# Substitutions in a minibinder against a GntR family regulator

The target was a GntR family transcriptional regulator from Bacillota, and the sequence used may represent just one domain of it. The binding site covered the helical surface from I39 to K61 and an adjoining strand and loop around R70. It combined nonpolar side chains, such as I39, P50 and M51, with charged ones, including R40, D44 and K61.

Target sequence: MIIKIDSISQIPIYLQLRNEIVRGLGLGLLERGEELPAIRKIADELNINPMTVQKTFNILKAEGFIEIDRRSGARIYRDGNLKDKNFIESLRNQVIEAKARGYSFDDILKVLEEVRDV

The starting binder had 69 residues and three helices.

Starting sequence: SETDAMLATFTVEELIDFIFIFARENGGEDPEELSKGYDSKSPEDQAEVAAALRERARQMVEDYFAAQQ

The two are predicted to dock like this:
Amino acid sequence: MIIKIDSISQIPIYLQLRNEIVRGLGLGLLERGEELPAIRKIADELNINPMTVQKTFNILKAEGFIEIDRRSGARIYRDGNLKDKNFIESLRNQVIEAKARGYSFDDILKVLEEVRDV
Amino acid sequence: SETDAMLATFTVEELIDFIFIFARENGGEDPEELSKGYDSKSPEDQAEVAAALRERARQMVEDYFAAQQ
């Protein structure tokens, strides 16, 4: 999986990295139970502060995407239901905003179809 | 520093996580032993444990940057 960080973006690096990992999970590039590299390796590869990588892992753990194992490090959570009503409500609000911006139902449906088979 | 500022925001659990998963090697004192019984400790003892874990994490990051030279 290729992770791209934009160091001049207004989005903090730790949030960009969190988004890339979650994107990888949603696209099937990362699988449940898959072990993530050590923080040092990620920091080396991305040329970023290890504390930024740790902050990313803290967020992912709090959101339930990863767990920490002393022997094998961080890994994608193997079990459990990550569905939650706060996420669904946020998605609903984004669709409502799309309507306010003038997007048609067909525009929104096309986006859904583009990600269905990934 | 940036490292110090970030470390100040981490919980004891997050500090322990970092120490274990930074390089997946544990050659030092077991961080879980340092935090044993943390919730039942006095506020002063809790602060002492957190400070010790924070200092260990800080040193690991400083050693990382020194190795990048």

All structures and effects described here came from computational prediction, and none was confirmed by experiment. Each mutant was made from the working design, the highest-ranked binder up to that point, and compared with it. Substitutions always refer to the binder.

## I21->V/Y64->N

I21, in the binder's second helix, lay against the target's I39, F57, I68 and G73 and made a backbone hydrogen bond to I39. Y64, in the third helix, rested on the target's R40, D44 and P50 and hydrogen-bonded to D44. Predicted affinity decreased with I21->V/Y64->N, and the model could not place the mutant reliably. Both side chains had shrunk, so lost packing was a plausible cause.

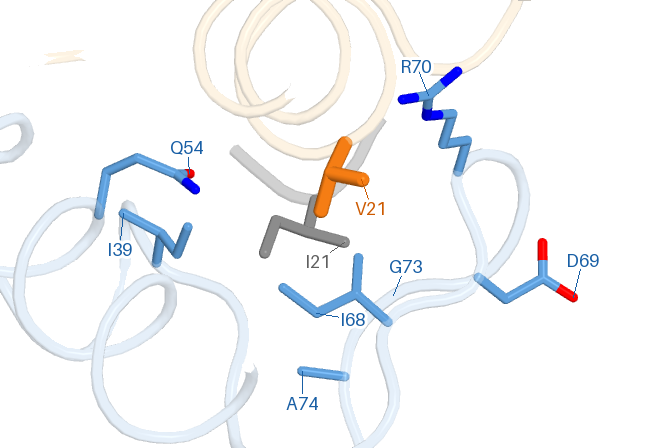
I21->V near target residues I39, I68 and G73, with the old side chain in gray, the new one in orange and the target's residues in blue. Dashes in these pictures mark polar contacts in a single prediction; the description keeps to bonds found in a majority of the models.

## I21->K/F22->V

This mutant changed I21 again, along with F22, which covered the target's I39, R40 and P50 and made backbone hydrogen bonds to I39 and R40. The predicted loss was large, and no dependable binding mode emerged. Lysine may have brought a charge into nonpolar surroundings while valine gave up the reach of the ring.

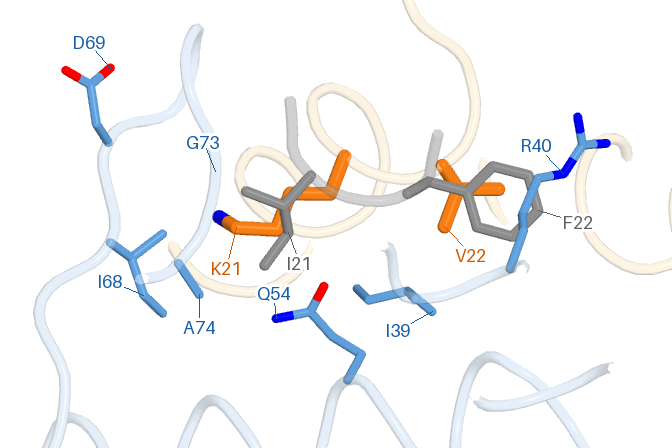
I21->K/F22->V beside the target's I39, R40 and I68.

## D17->Y/A23->P

Both positions lay in the second helix, where D17 formed a salt bridge with the target's K61 and touched I68, and A23 only grazed the target's A38. The mutant ranked lower, with an uncertain placement. Tyrosine could not keep the salt bridge, and proline tends to disrupt helices, so either could have been responsible.

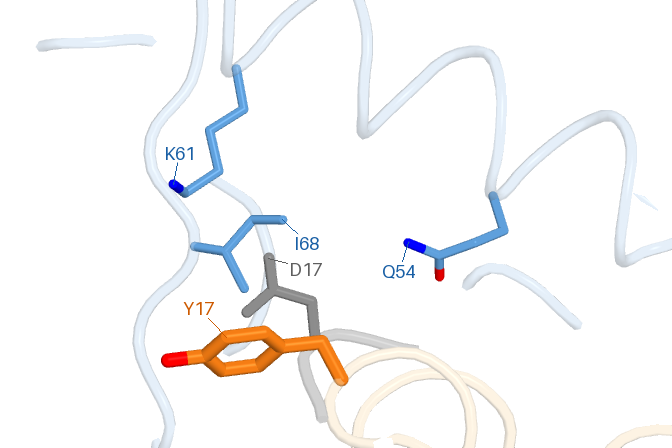
D17->Y with target residues Q54, K61 and I68.

## F20->D/I21->Y

F20 leaned on the target's R70, next to the nonpolar contacts of I21. Replacing both left predicted affinity about the same, and the working design was kept. D20 formed a salt bridge with R70, while Y21 still met the target's I39, F57 and G73 and hydrogen-bonded to the backbone of P37. These gains may have been offset by the loss of F22's backbone hydrogen bonds.

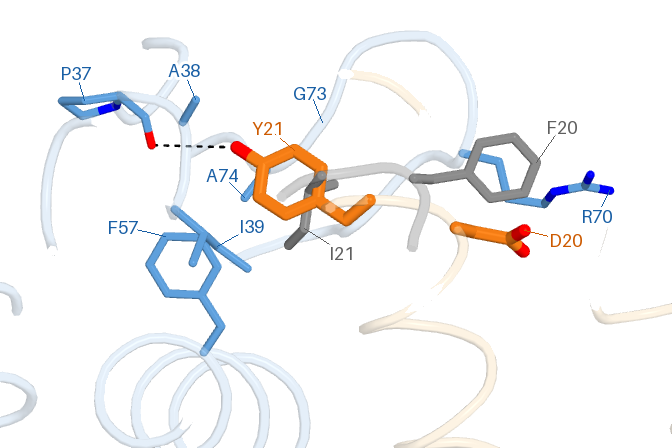
F20->D/I21->Y among the target's P37, I39, F57 and R70.

## E32->L/Y64->R

E32, in a binder loop, was paired with the target's R70, and Y64 lay over the target's R40, D44 and P50. The combination was expected to hurt binding, and its position on the target was unresolved. Leucine removed a favorable charge, and arginine at 64 might have been repelled by R40 despite the nearby D44.

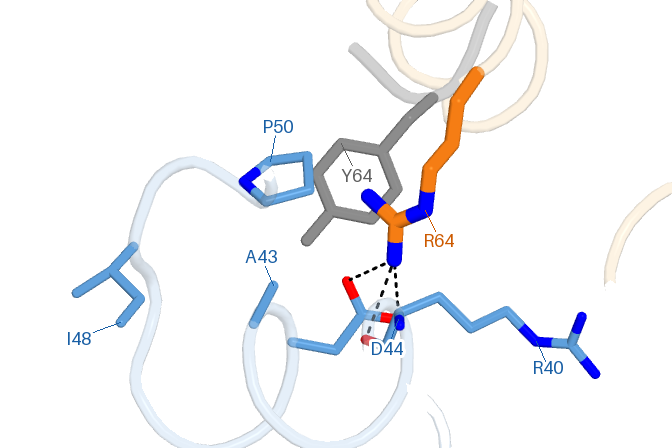
Y64->R near the target's R40, D44 and P50.

## L7->F/F18->L

L7, in the first helix, touched the target's M51. F18, in the second, sat among the target's I39, M51 and Q54. Predicted affinity fell sharply, and the model found no convincing complex. Both replacements were hydrophobic, which suggested a problem of shape: crowding at 7, an unfilled space at 18, or both.

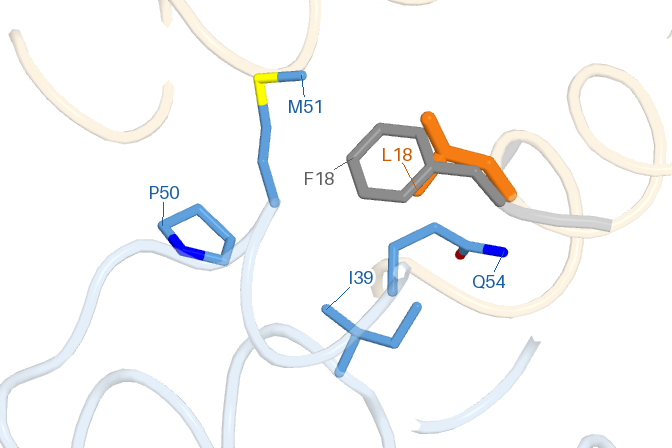
F18->L with the target's I39, P50, M51 and Q54.

## E14->H/F22->E

E14 rested against the target's N58, and F22 against I39, R40 and P50. The mutant ranked about level with the working design and was not carried forward. H14 kept the N58 contact, while E22 gave up I39 and P50 but formed a salt bridge with R40. Charge pairing could apparently stand in for aromatic packing here.

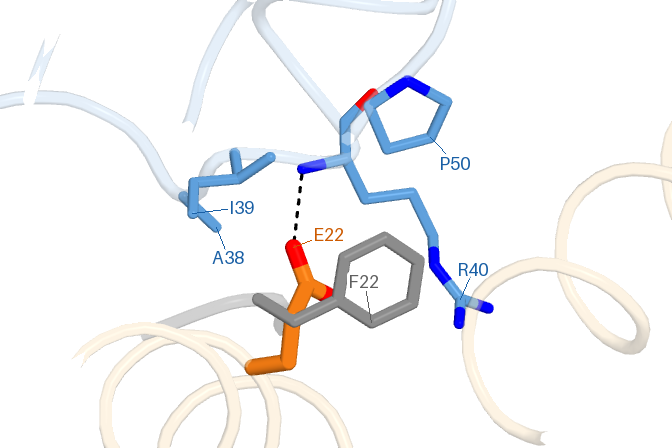
F22->E beside the target's I39, R40 and P50.

## R24->Y/Y64->E

R24, in the second helix, formed a salt bridge with the target's E35, touched S72 and hydrogen-bonded to the backbone of L36. It was replaced together with Y64, the partner of the target's D44. There was no appreciable predicted change, so the starting design remained.

Y24 lay on the target's P37, A38 and G73 and hydrogen-bonded to the backbones of L36 and A74, and the binder's E25 gained a salt bridge to the target's R40. E64 still touched R40 but sat close to the like charge of D44. The new contacts may have masked a cost at 64.

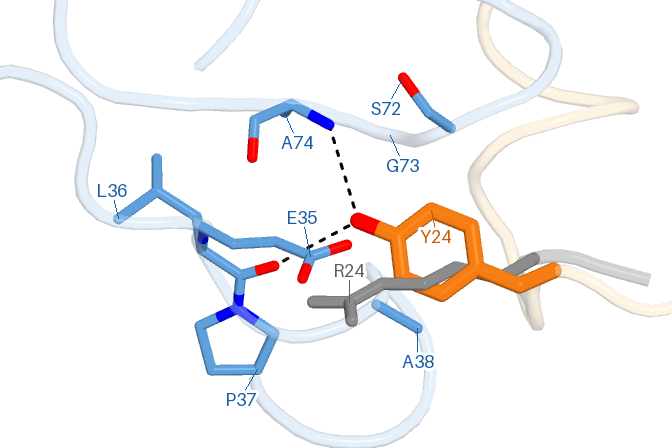
R24->Y among the target's E35, L36, P37, G73 and A74.

## E14->I/F18->R

These substitutions replaced E14, next to the target's N58, and F18, against the target's I39, M51 and Q54. The mutant ranked far lower and could not be docked with confidence. Burying arginine near nonpolar side chains was a likely penalty, although I14 may have contributed.

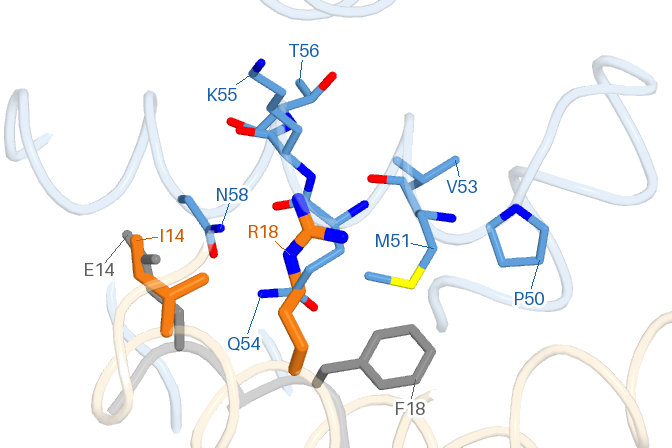
E14->I/F18->R, laid onto the earlier design's pose, near the target's M51, Q54 and N58.

## F18->I/F65->G

F18 was changed this time with F65, a third-helix residue that touched the target's N49. A large predicted loss followed, with no trustworthy structure of the complex. Branched isoleucine probably could not reproduce the flat ring at 18, and glycine both removed a side chain and may have loosened the helix.

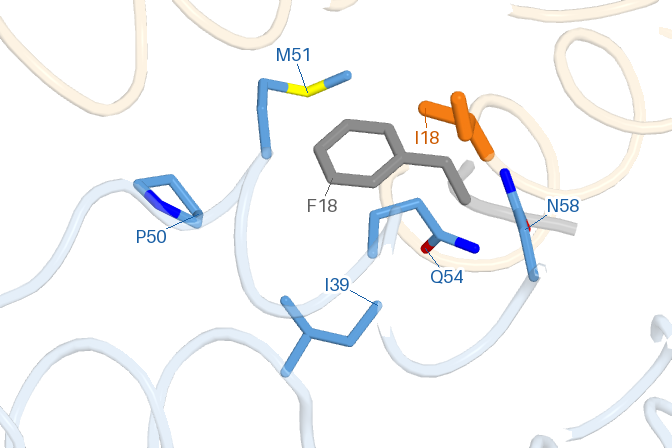
F18->I near the target's I39, P50, M51 and Q54.

## V12->A/E13->D

In the second helix, V12 had no consistent target contact and E13 formed a salt bridge with the target's K61. Predicted affinity increased, and this mutant became the working design.

D13 switched to the target's R70, making a salt bridge and a backbone hydrogen bond. The binder's D17 now paired with R70 as well as K61, and P31 and E32 met the target's R71. The shorter acid may have suited R70 better, though an indirect effect of A12, still without a steady contact, could not be excluded.

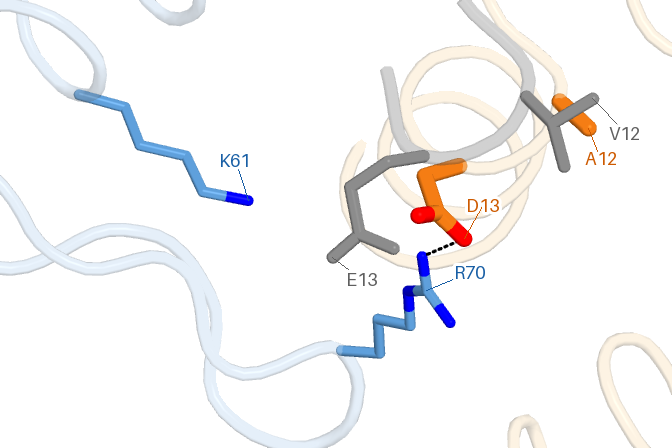
V12->A/E13->D with the target's K61 and R70.

## F10->Y/F18->M

F10, in the loop after the first helix, lay on the target's M51 and Q54. F18 now contacted those residues as well as I39 and P50. The pair was expected to hurt binding greatly, and the predicted placement was unreliable. Flexible methionine may have filled the space less well than a rigid ring, while the effect of the hydroxyl at 10 remained unknown.

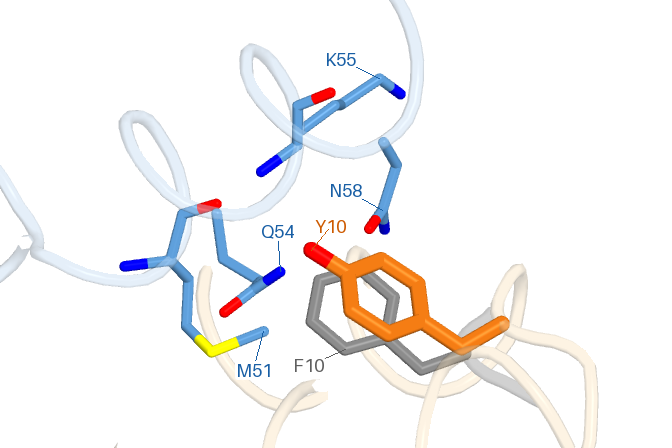
F10->Y beside the target's M51, Q54, K55 and N58.

## D17->E/E32->M

D17 paired with the target's K61 and R70 and touched I68, while E32 paired with R71. Predicted affinity decreased. E17 retained only K61, M32 merely brushed R70, and the binder's D13 lost its hold on R70. The longer acid at 17, the missing charge at 32, or both had probably disturbed the network of salt bridges.

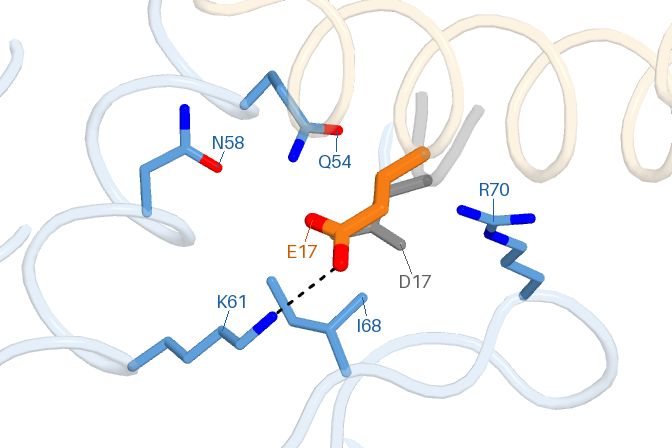
D17->E near the target's K61, I68 and R70.

## D13->W/F18->L

D13 was bonded to the target's R70, and F18 occupied the patch around the target's P50 and M51. This mutant ranked far below the working design and had no well-defined binding mode. Tryptophan ruled out the salt bridge, but F18->L had now accompanied a large predicted loss with different partners, which cast suspicion on it.

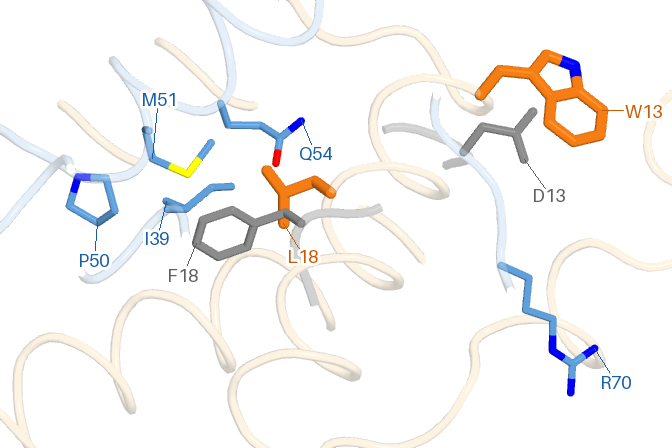
D13->W/F18->L with the target's I39, P50, M51, Q54 and R70.

## F18->N/V61->L

F18 and the third-helix residue V61 both touched the target's M51. Predicted affinity dropped steeply, and the model did not settle on a complex. Small, polar asparagine was presumably a poor match for that surface, and leucine may have crowded it.

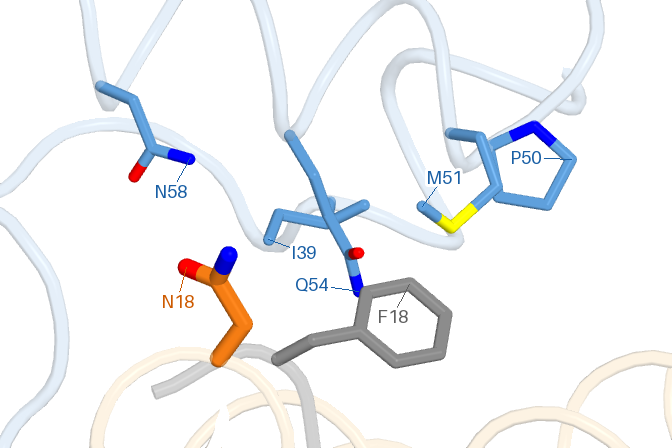
F18->N among the target's I39, P50, M51 and Q54.

## F10->Q/E48->K

F10 lay on the target's M51 and Q54, whereas E48, in the third helix, made no lasting target contact. The result was a predicted gain, and both substitutions entered the working design.

Q10 kept M51 and added hydrogen bonds to the target's Q54 and N58, and the binder's E14 gained a backbone hydrogen bond to Q54. An amide seemed compatible with this partly polar surface. K48 still had no steady contact, but it could have acted through the binder's fold or overall charge.

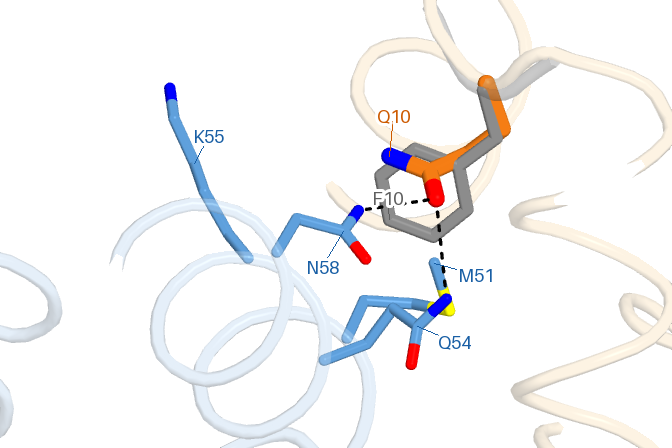
F10->Q beside the target's M51, Q54 and N58.

## F20->A/V61->S

F20 lay against the target's R70, and V61 against the target's M51. The predicted loss was severe, leaving the binder's position in doubt. Alanine offered R70 neither a ring nor an acid, and serine removed nonpolar cover from M51. Either change might also have weakened the binder's own packing.

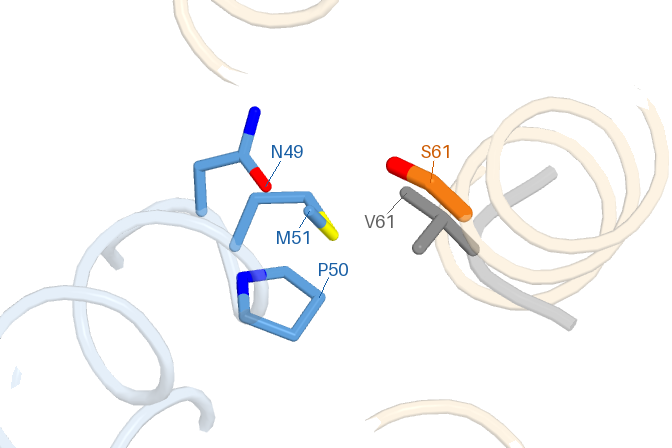
V61->S near the target's N49, P50 and M51.

## Q10->F/D30->P

Q10 touched the target's M51 and hydrogen-bonded to Q54 and N58, while the loop residue D30 made only slight contact with the target's R71. The mutant ranked higher and became the working design.

The restored F10 lay on the target's M51, Q54 and K55, and P30 had no steady contact. The binder's I21, R24 and E25 gained packing against the target's R70, R71 and A38, respectively, although backbone hydrogen bonds from D13, E14 and I21 were lost. Proline may have stiffened the loop. Since predicted affinity rose both when F10 was removed and when it returned, the accompanying substitutions may have mattered, but the contacts did not settle this.

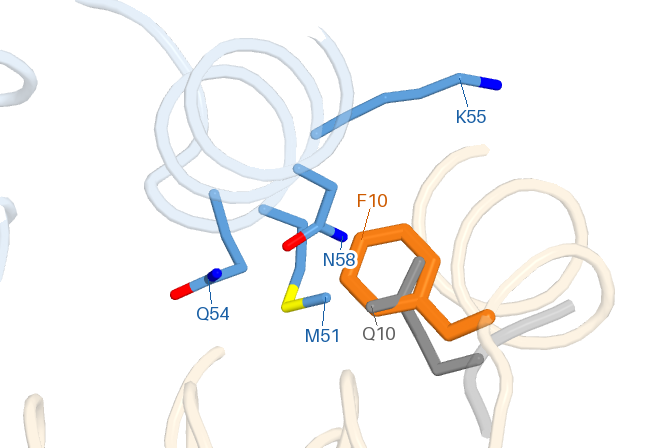
Q10->F with the target's M51, Q54, K55 and N58.

## The final design

The best design overall carried V12->A/E13->D/D30->P/E48->K. It ranked far above the start, and its interface was predicted with confidence.

Final sequence: SETDAMLATFTADELIDFIFIFARENGGEPPEELSKGYDSKSPEDQAKVAAALRERARQMVEDYFAAQQ

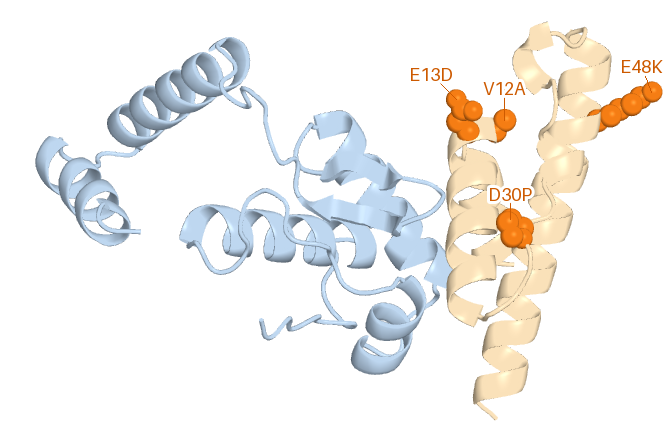
The final complex, with the target in pale blue, the binder in pale orange and the side chains that differ from the start as orange spheres.

## What this target wants from a binder

The predictions favored a nonpolar center, with binder F18 against the target's I39, P50, M51 and Q54, and binder M6, L7 and V61 around M51. Every mutant that replaced F18, whether with an aliphatic, polar or charged residue, ranked far lower, as did both that replaced V61. Each carried a second substitution, so the evidence came from repetition.

Beside that center, the predictions favored short acids: binder D13 facing the target's R70, and binder D17 between its K61 and R70. On the other flank, binder Y64 packed against the target's R40 and P50 and, with Q68, hydrogen-bonded to D44.

Other binder positions allowed alternatives in the combinations tried: phenylalanine or glutamine at 10, phenylalanine or an acid at 20 and 22, where each faced a target arginine, and isoleucine or tyrosine at 21. The predictions argued against giving up the ring at 18, resizing 61 and disturbing the acids at 13, 17 and 32, and more tentatively against small side chains at 20 to 22 or lysine at 21.